User: The target is an antibiotic biosynthesis monooxygenase from Gammaproteobacteria.

Target sequence: MASFFSGAFTLYAVILRTTVGDLNEEYSEALKRMKTLAFEQYKCLEFYSMMDGSRRIAISYWKNEDDILQWKNNTEHRQIQEKAKNSWYTSYNIQIVDIKREYSYTLPNKQS

Starting nanobody, numbered sequentially: EVQLVESGGGLVQAGGSLRLSCVASGIINSNASHAWYRQPPGNERDWVATITADDTFFADSVKGRFTVSRDNAKNTLYLQMNSLEPEDTATYYCWDGVREIWGQGTLVTVSS

This is the structural model for those sequences.
């Protein structure tokens, strides 16, 4: 195959686990802004997040680690994270993960 | 193995509306993120919008005027464009970033 891709699988995830206190509309707007930056400027592929009580899990997906680093170093992102640490988070943990394999299945749906 | 085909482009007067479709030739994962990009004449591709499993995200230039949606039963992604301006003139592409798949594009021309 005479292409720039040899068929190698490359996918990274950033996993954020937080415990949050009282949240407000400012938090929701800041979070939305942070995701928008990721998609618009840093080529983020996907973002999932879920809440269960005071616990939140957010997972973002990326083709390369340099895009993650540049997103983390963005001035607006850093300001939002400082606000979060001082106002919204009681704890957090971040993992950067190299995904080795992916498998998926989708149940067939009726079309009519 | 999945191919993306955009349609619905054309000539429209400023202030008008168009709905673009992107049909996938295979089963798409409803939990995956999909995006619309556009390439104005003589310019690079710019991000327009992303739909994730639980939210939608828009470039500032289209926020409030465009919406995105997905019909998983038809393997189809939609971009509803309202209040079109001449600056929206571009070739519009749908994109599946995890699989690195682009459609071939559909031209939208907005006349003053």
């Amino acid at each position: 195959m005479a292409s720039f891709f040899s068929g190698a699988f490359t996918l990274y995830a950033v996993i954020l686990r937080t415990t949050v206190g009282d949240l407000n509309e400012e938090y929701s707007e800041a979070l939305k802004r942070m995701k928008t930056l990721a998609f618009e400027q840093y080529k983020c592929l996907e973002f999932y997040s879920m809440m269960d009580g005071s616990r939140r899990i957010a997972i973002s997906y990326w083709k390369n680690e340099d895009d993650i680093l540049q997103w983390k170093n963005n001035t607006e992102h850093r300001q939002i994270q400082e606000k979060a640490k001082n106002s919204w988070y009681t704890s957090y943990n971040i993992q950067i993960v190299d995904i080795k394999r992916e498998y998926s299945y989708t149940l067939p749906n009726k079309q009519s | 193995e999945v191919q993306l085909v955009e349609s619905g482009g054309g000539l429209v007067q400023a202030g008008g509306s168009l709905r673009l479709s992107c049909v996938a030739s295979g089963i798409i994962n409803s939990n995956a993120s999909h995006a619309w990009y556009r390439q104005p004449p003589g310019n690079e591709r710019d991000w327009v919008a992303t739909i994730t499993a639980d939210d939608t995200f828009f470039a500032d230039s289209v926020k409030g005027r465009f919406t995105v949606s997905r019909d998983n039963a038809k393997n189809t992604l939609y971009l509803q464009m309202n209040s079109l301006e001449p600056e929206d003139t571009a070739t519009y592409y749908c994109w599946d970033g995890v699989r690195e798949i682009w459609g071939q594009g559909t031209l939208v021309t907005v006349s003053s």

Reply: Every structure and binding effect discussed here is computed, not measured.

User: The first candidate changes the binder's Thr52 to Ala and Phe57 to Ala. Both CDR2 residues rest on target Phe39, and Phe57 also on Lys32 and Lys35. Is this likely to hurt the interaction?

Reply: Yes, it likely hurts badly, and no reliable binding pose emerges. Alanines probably leave Phe39 poorly covered, though the pair doesn't reveal which substitution matters more. The starting design remains the baseline.

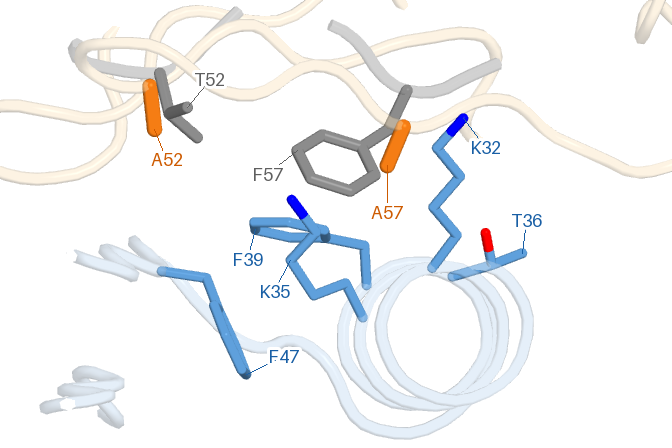
Thr52 to Ala and Phe57 to Ala near target Lys32, Lys35 and Phe39, with old side chains gray, new ones orange and target residues blue. Only one of the repeated predictions is pictured each time, with dashes for its possible hydrogen bonds; a bond that most other predictions lack is treated as absent in the text.

User: Binder Ala59 in CDR2 only grazes target Glu40. With Ala59 to Asn, is binding expected to be kept, gained or lost?

Reply: Likely lost, by a large margin. The model finds no convincing placement, so the baseline stands. So faint a contact doesn't explain the drop, although a larger, polar side chain may fit poorly here.

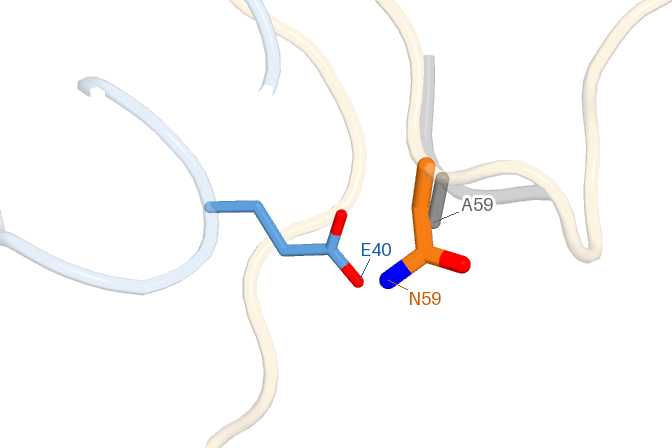
Ala59 to Asn beside target Glu40.

User: Binder Ser33 in CDR1 lies against target Glu46, and Thr50 in CDR2 against Phe39. What is predicted for Ser33 to Tyr with Thr50 to Phe?

Reply: Decline, and a steep one, with no trustworthy pose. Aromatic rings may be too bulky where small side chains already reach the target, but either substitution could be responsible. Neither is kept.

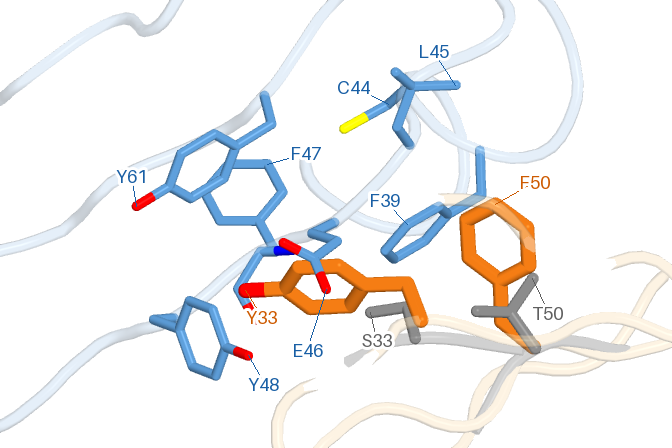
Ser33 to Tyr and Thr50 to Phe, overlaid on the earlier pose, near target Phe39, Leu45 and Glu46.

User: Next are Ala32 to Gly and Ser33 to Asp. Binder Ala32 brushes target Glu46 and Tyr48, while Ser33 sits against Glu46. Is the predicted effect on affinity positive, negative or null?

Reply: Strongly negative in the prediction, leaving the baseline unchanged. The complex has no dependable arrangement. Aspartate could repel Glu46 and glycine could loosen CDR1, but their effects can't be separated.

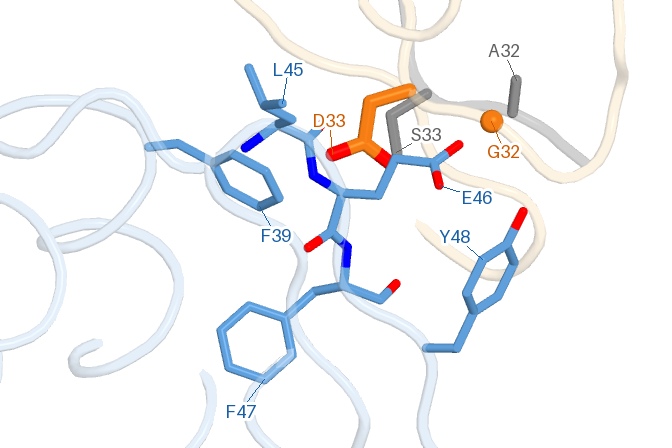
Ala32 to Gly and Ser33 to Asp, overlaid on the earlier pose, near target Glu46 and Tyr48.

User: In the binder's CDR3, Val98 skims target Glu46 and Glu102, and Glu100 lies against Lys63 in a salt bridge. With Val98 to Leu and Glu100 to Asp, would binding get stronger?

Reply: Yes, it is predicted to get stronger. Leu98 nestles against target Leu45 and Tyr61, while Asp100 preserves the salt bridge. Leucine's longer reach toward these hydrophobic side chains is a plausible reason, though neither substitution is tested alone. Both enter the new baseline.

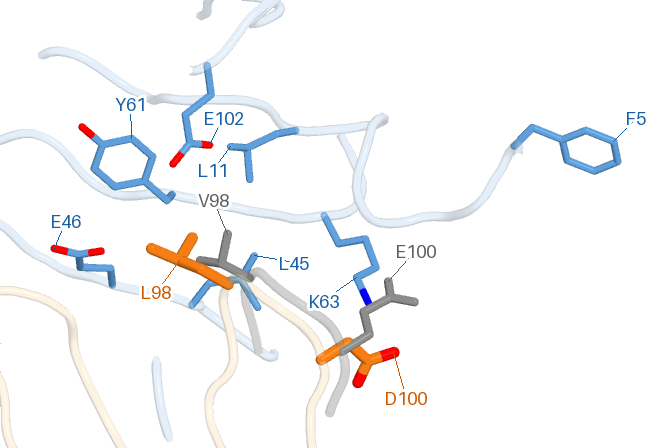
Val98 to Leu and Glu100 to Asp near target Leu45, Tyr61 and Lys63.

User: Binder Asn31 now has only a light contact with target Glu46, and Phe57 covers Lys32, Lys35 and Phe39. Rate Asn31 to Arg with Phe57 to Tyr: helps, hurts or neutral?

Reply: Hurts, according to the model, so both are dropped. Arg31 forms salt bridges with target Glu46 and Glu102 and leans on Tyr61. Tyr57 hydrogen-bonds to the target's Phe47 backbone but leaves Lys32. The binder also shifts, separating its Ile27 from target Thr106 and its Trp47 from Thr36. The new polar bonds apparently don't repay the disturbed fit.

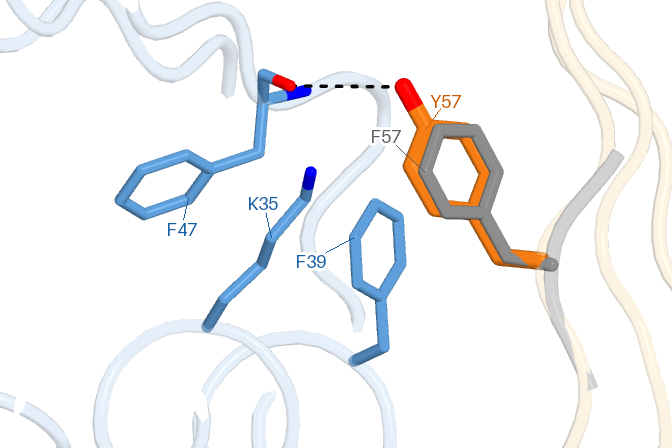
Phe57 to Tyr near target Lys35, Phe39 and Phe47, with the old binder overlaid on the new pose.

User: Is Asn31 to Arg alone, replacing that light contact with target Glu46, likely to hurt?

Reply: Yes, it likely hurts, and the baseline stays. This time Arg31 merely brushes Glu46 and Tyr61. Binder Ile27 loses target Thr106, Leu98 loses Leu45, and Asp100 loses its bridge to Lys63. Arginine seems to unsettle other contacts without dependably pairing with the nearby acids.

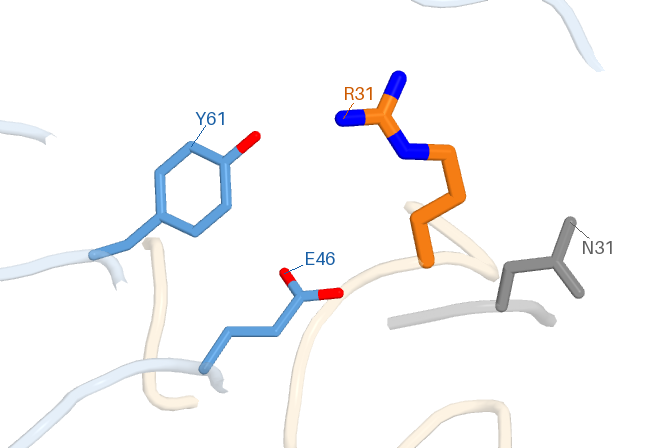
Asn31 to Arg beside target Glu46 and Tyr61.

User: Binder Thr52 and Phe57 share target Phe39, with Phe57 also reaching Lys32 and Lys35. Should Thr52 to Ser with Phe57 to Tyr keep, gain or lose binding?

Reply: It is likely to lose some binding and isn't adopted. Both new residues retain those contacts, and Ser52 adds a hydrogen bond to the target's Phe47 backbone. However, binder Asp55 loses its salt bridge to Lys32, and Leu98 leaves Leu45. Even conservative substitutions may disturb this patch.

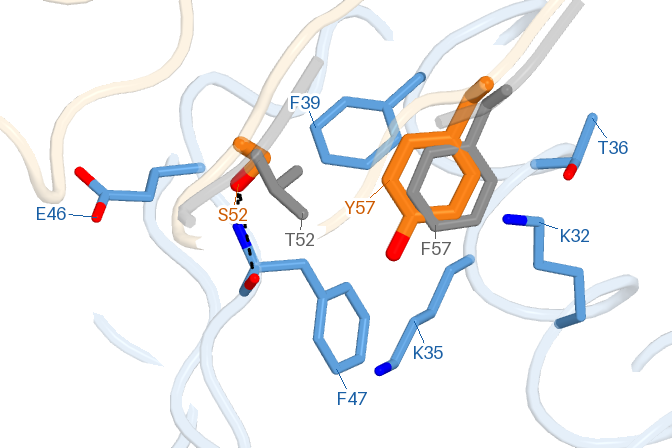
Thr52 to Ser and Phe57 to Tyr near target Lys32, Lys35, Phe39 and Phe47.

User: Binder Asn29 in CDR1 just reaches target Thr106. What is the expected consequence of Asn29 to Leu?

Reply: None, or close to it, so the baseline holds. Leu29 finds no lasting partner. Binder Ser33 gains hydrogen bonds to target Glu46, while the Ile27 contact with Thr106 and the Asp100 bridge to Lys63 disappear. Position 29 looks peripheral.

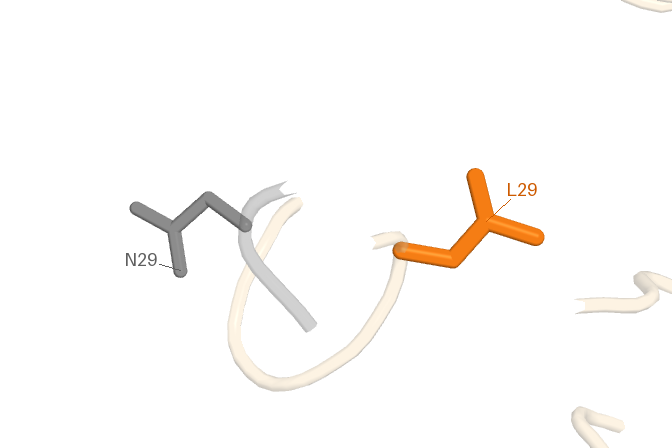
Asn29 to Leu, with the old binder overlaid on the new pose and no target residue close enough to draw.

User: Consider Phe57 to Val alone, replacing the binder's ring over target Lys32, Lys35 and Phe39. Is the effect on affinity positive, negative or null?

Reply: Negative, with a large predicted loss, so Phe57 stays. Valine touches Lys35 and Phe39 but misses Lys32, which also loses its salt bridge with binder Asp55 and its hydrogen bond with the Thr56 backbone. Binder Asp54 gains a bridge to Lys35, apparently too little to compensate. The broad ring probably spans this helix in a way valine cannot.

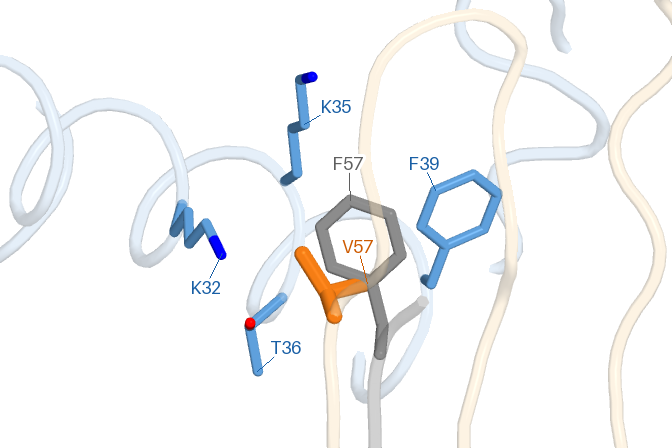
Phe57 to Val near target Lys32, Lys35 and Phe39.

User: Binder Thr52 contacts target Phe39, and Asp55 lies against Lys32 in a salt bridge. Would Thr52 to Ala with Asp55 to Lys strengthen binding?

Reply: No, it is expected to weaken greatly, and no credible pose is found. Lys55 would face another positive charge, and Ala52 offers Phe39 less surface. Either could contribute, and neither is carried forward.

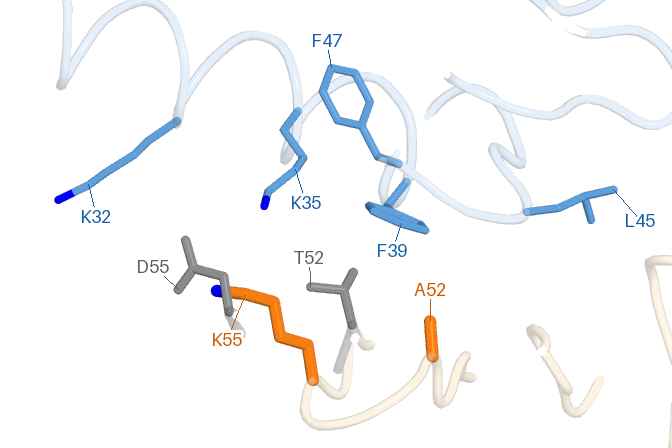
Thr52 to Ala and Asp55 to Lys near target Lys32, Lys35 and Phe39.

User: Rate Asn29 to Gln, at the binder position that grazes target Thr106: helps, hurts or neutral?

Reply: Roughly neutral in the model, and the baseline is retained. Gln29 only skims target Ser104 and Thr106, while binder Ser33 again picks up hydrogen bonds to Glu46. With leucine and glutamine both tolerated, this side chain probably contributes little.

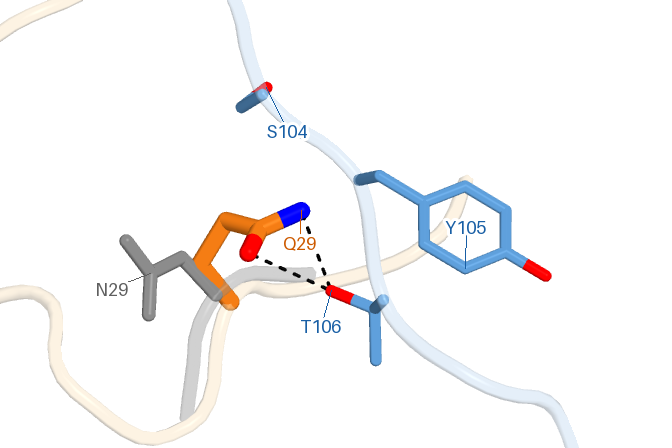
Asn29 to Gln near target Ser104, Tyr105 and Thr106.

User: Binder Thr50 touches target Phe39, and Phe57 touches Lys32, Lys35 and Phe39. Are Thr50 to Ile and Phe57 to Leu together likely to hurt?

Reply: Yes, they likely hurt, and both are set aside. The new side chains reach the same target residues, but binder Thr56 loses its backbone hydrogen bond to Lys32, and Leu98 comes off Leu45. Shape may matter here as much as hydrophobicity, though neither substitution can be singled out.

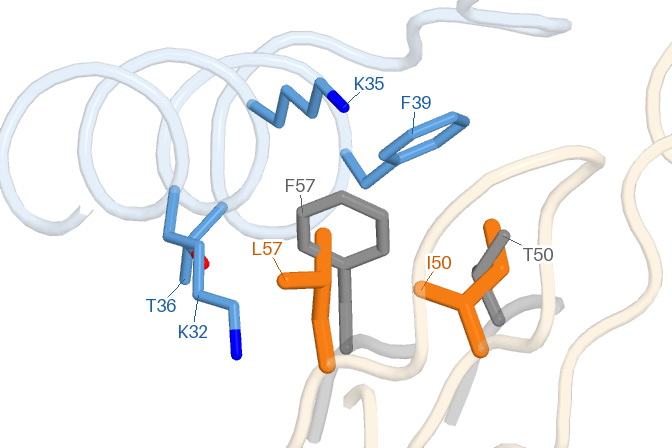
Thr50 to Ile and Phe57 to Leu near target Lys32, Lys35 and Phe39.

User: Binder Ala32 makes only passing contact with target Glu46. Is Ala32 to Phe expected to keep, gain or lose binding?

Reply: It is likely to gain binding, and becomes the baseline. Phe32 settles against target Leu11, Leu45, Glu46, Tyr61 and Glu102. Binder Ser33 now hydrogen-bonds to the Leu45 backbone and, through its own backbone, to Glu46. Binder Ile27 leaves Thr106 and Leu98 leaves Leu45, yet the trade is favorable. The ring probably fills a partly hydrophobic patch that alanine leaves open.

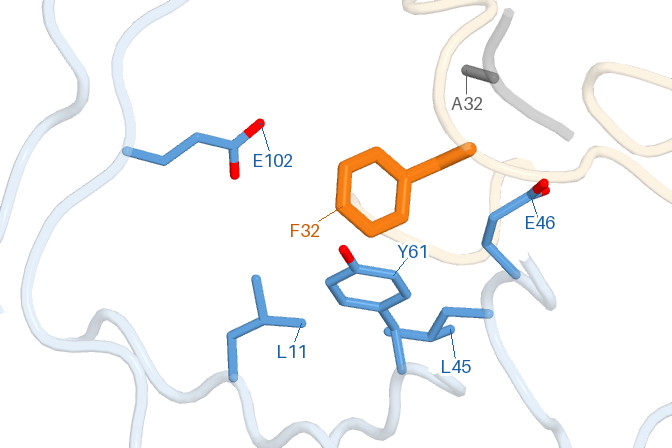
Ala32 to Phe among target Leu11, Leu45, Glu46, Tyr61 and Glu102.

User: Binder Ser33 now hydrogen-bonds with target Leu45 and Glu46, and Trp95 in CDR3 rests on Lys43. What is predicted for Ser33 to Ile with Trp95 to Gln?

Reply: Decline, by a wide margin, so the baseline stands. Neither new residue holds a stable contact, and binder Phe32 slips off Leu45. Isoleucine lacks serine's hydroxyl and glutamine lacks tryptophan's broad face, so both may contribute.

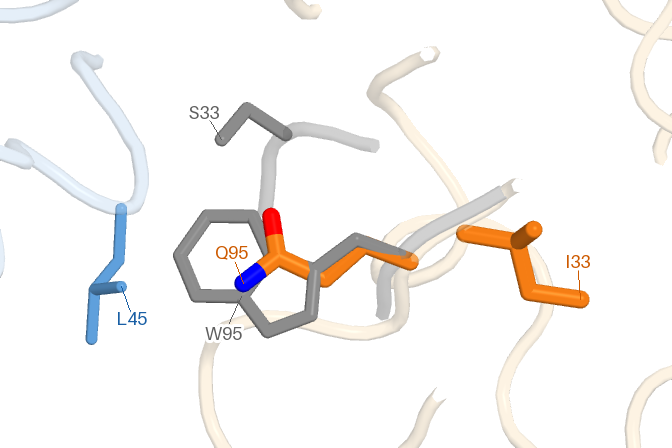
Ser33 to Ile and Trp95 to Gln near target Leu45, with the old binder overlaid on the new pose.

User: Binder Ser33 has those same hydrogen bonds, and the Leu98 backbone hydrogen-bonds to target Lys63. Is the effect of Ser33 to Lys with Leu98 to Glu positive, negative or null?

Reply: Sharply negative in the prediction, with no reliable pose, and neither is kept. Opposite charges nearby, target Glu46 and Lys63, don't rescue the pair. Lysine may crowd the strand that serine approaches closely, though Glu98 could also be responsible.

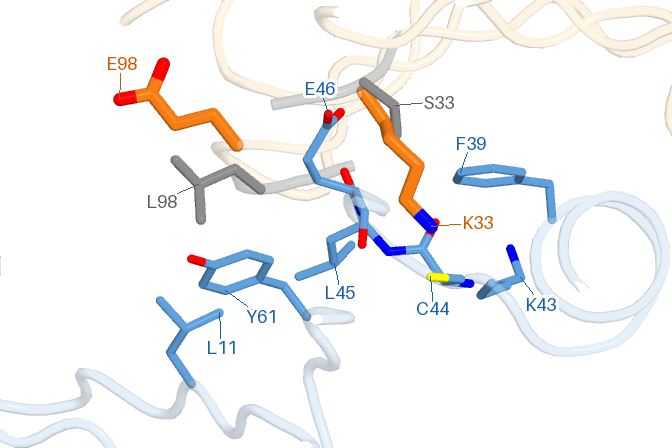
Ser33 to Lys and Leu98 to Glu, overlaid on the earlier pose, near target Leu45, Glu46 and Tyr61.

User: Which design comes out best overall?

Reply: The one carrying Ala32 to Phe, Val98 to Leu and Glu100 to Asp. It is predicted to bind far better than the start, with a confidently modelled interface.

Final sequence: EVQLVESGGGLVQAGGSLRLSCVASGIINSNFSHAWYRQPPGNERDWVATITADDTFFADSVKGRFTVSRDNAKNTLYLQMNSLEPEDTATYYCWDGLRDIWGQGTLVTVSS

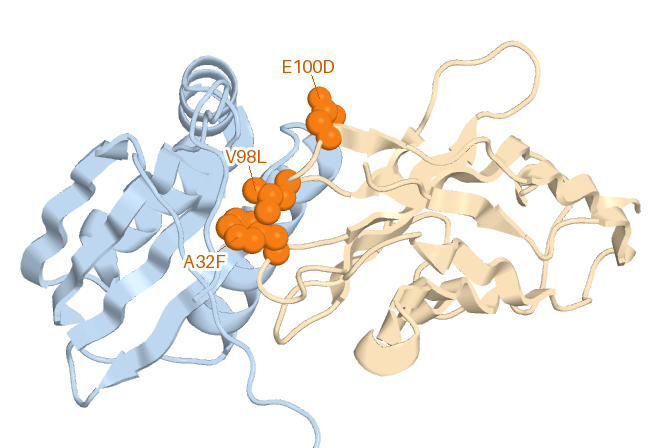
The final complex, with the target pale blue, the binder pale orange and side chains that differ from the start as orange spheres.

User: What does this target want from a binder?

Reply: The predictions favor covering two neighboring patches. On the target helix from Lys32 to Glu40, Phe39 is central, surrounded by the binder's framework Trp47, small Thr50 and Thr52, and Phe57. Position 57 favors phenylalanine: valine alone does much worse, and every paired replacement also loses. Acidic Asp55 and the Thr56 backbone hold target Lys32.

Around target Leu45 and Tyr61, the predictions favor an aromatic ring at binder position 32 and a small hydrogen-bonding serine at 33. Every candidate replacing that serine fares much worse, though always with a second substitution. In CDR3, Trp95 rests on target Lys43. Leu98 and Asp100 are favored as a pair, although Leu98 ends up contributing a backbone bond to Lys63 and the Asp100 salt bridge doesn't persist.

Binder position 29 appears tolerant. The predictions argue against arginine at 31, asparagine at 59 and, less certainly, a positive charge at 55. They also disfavor new polar bonds that come at the cost of the existing fit.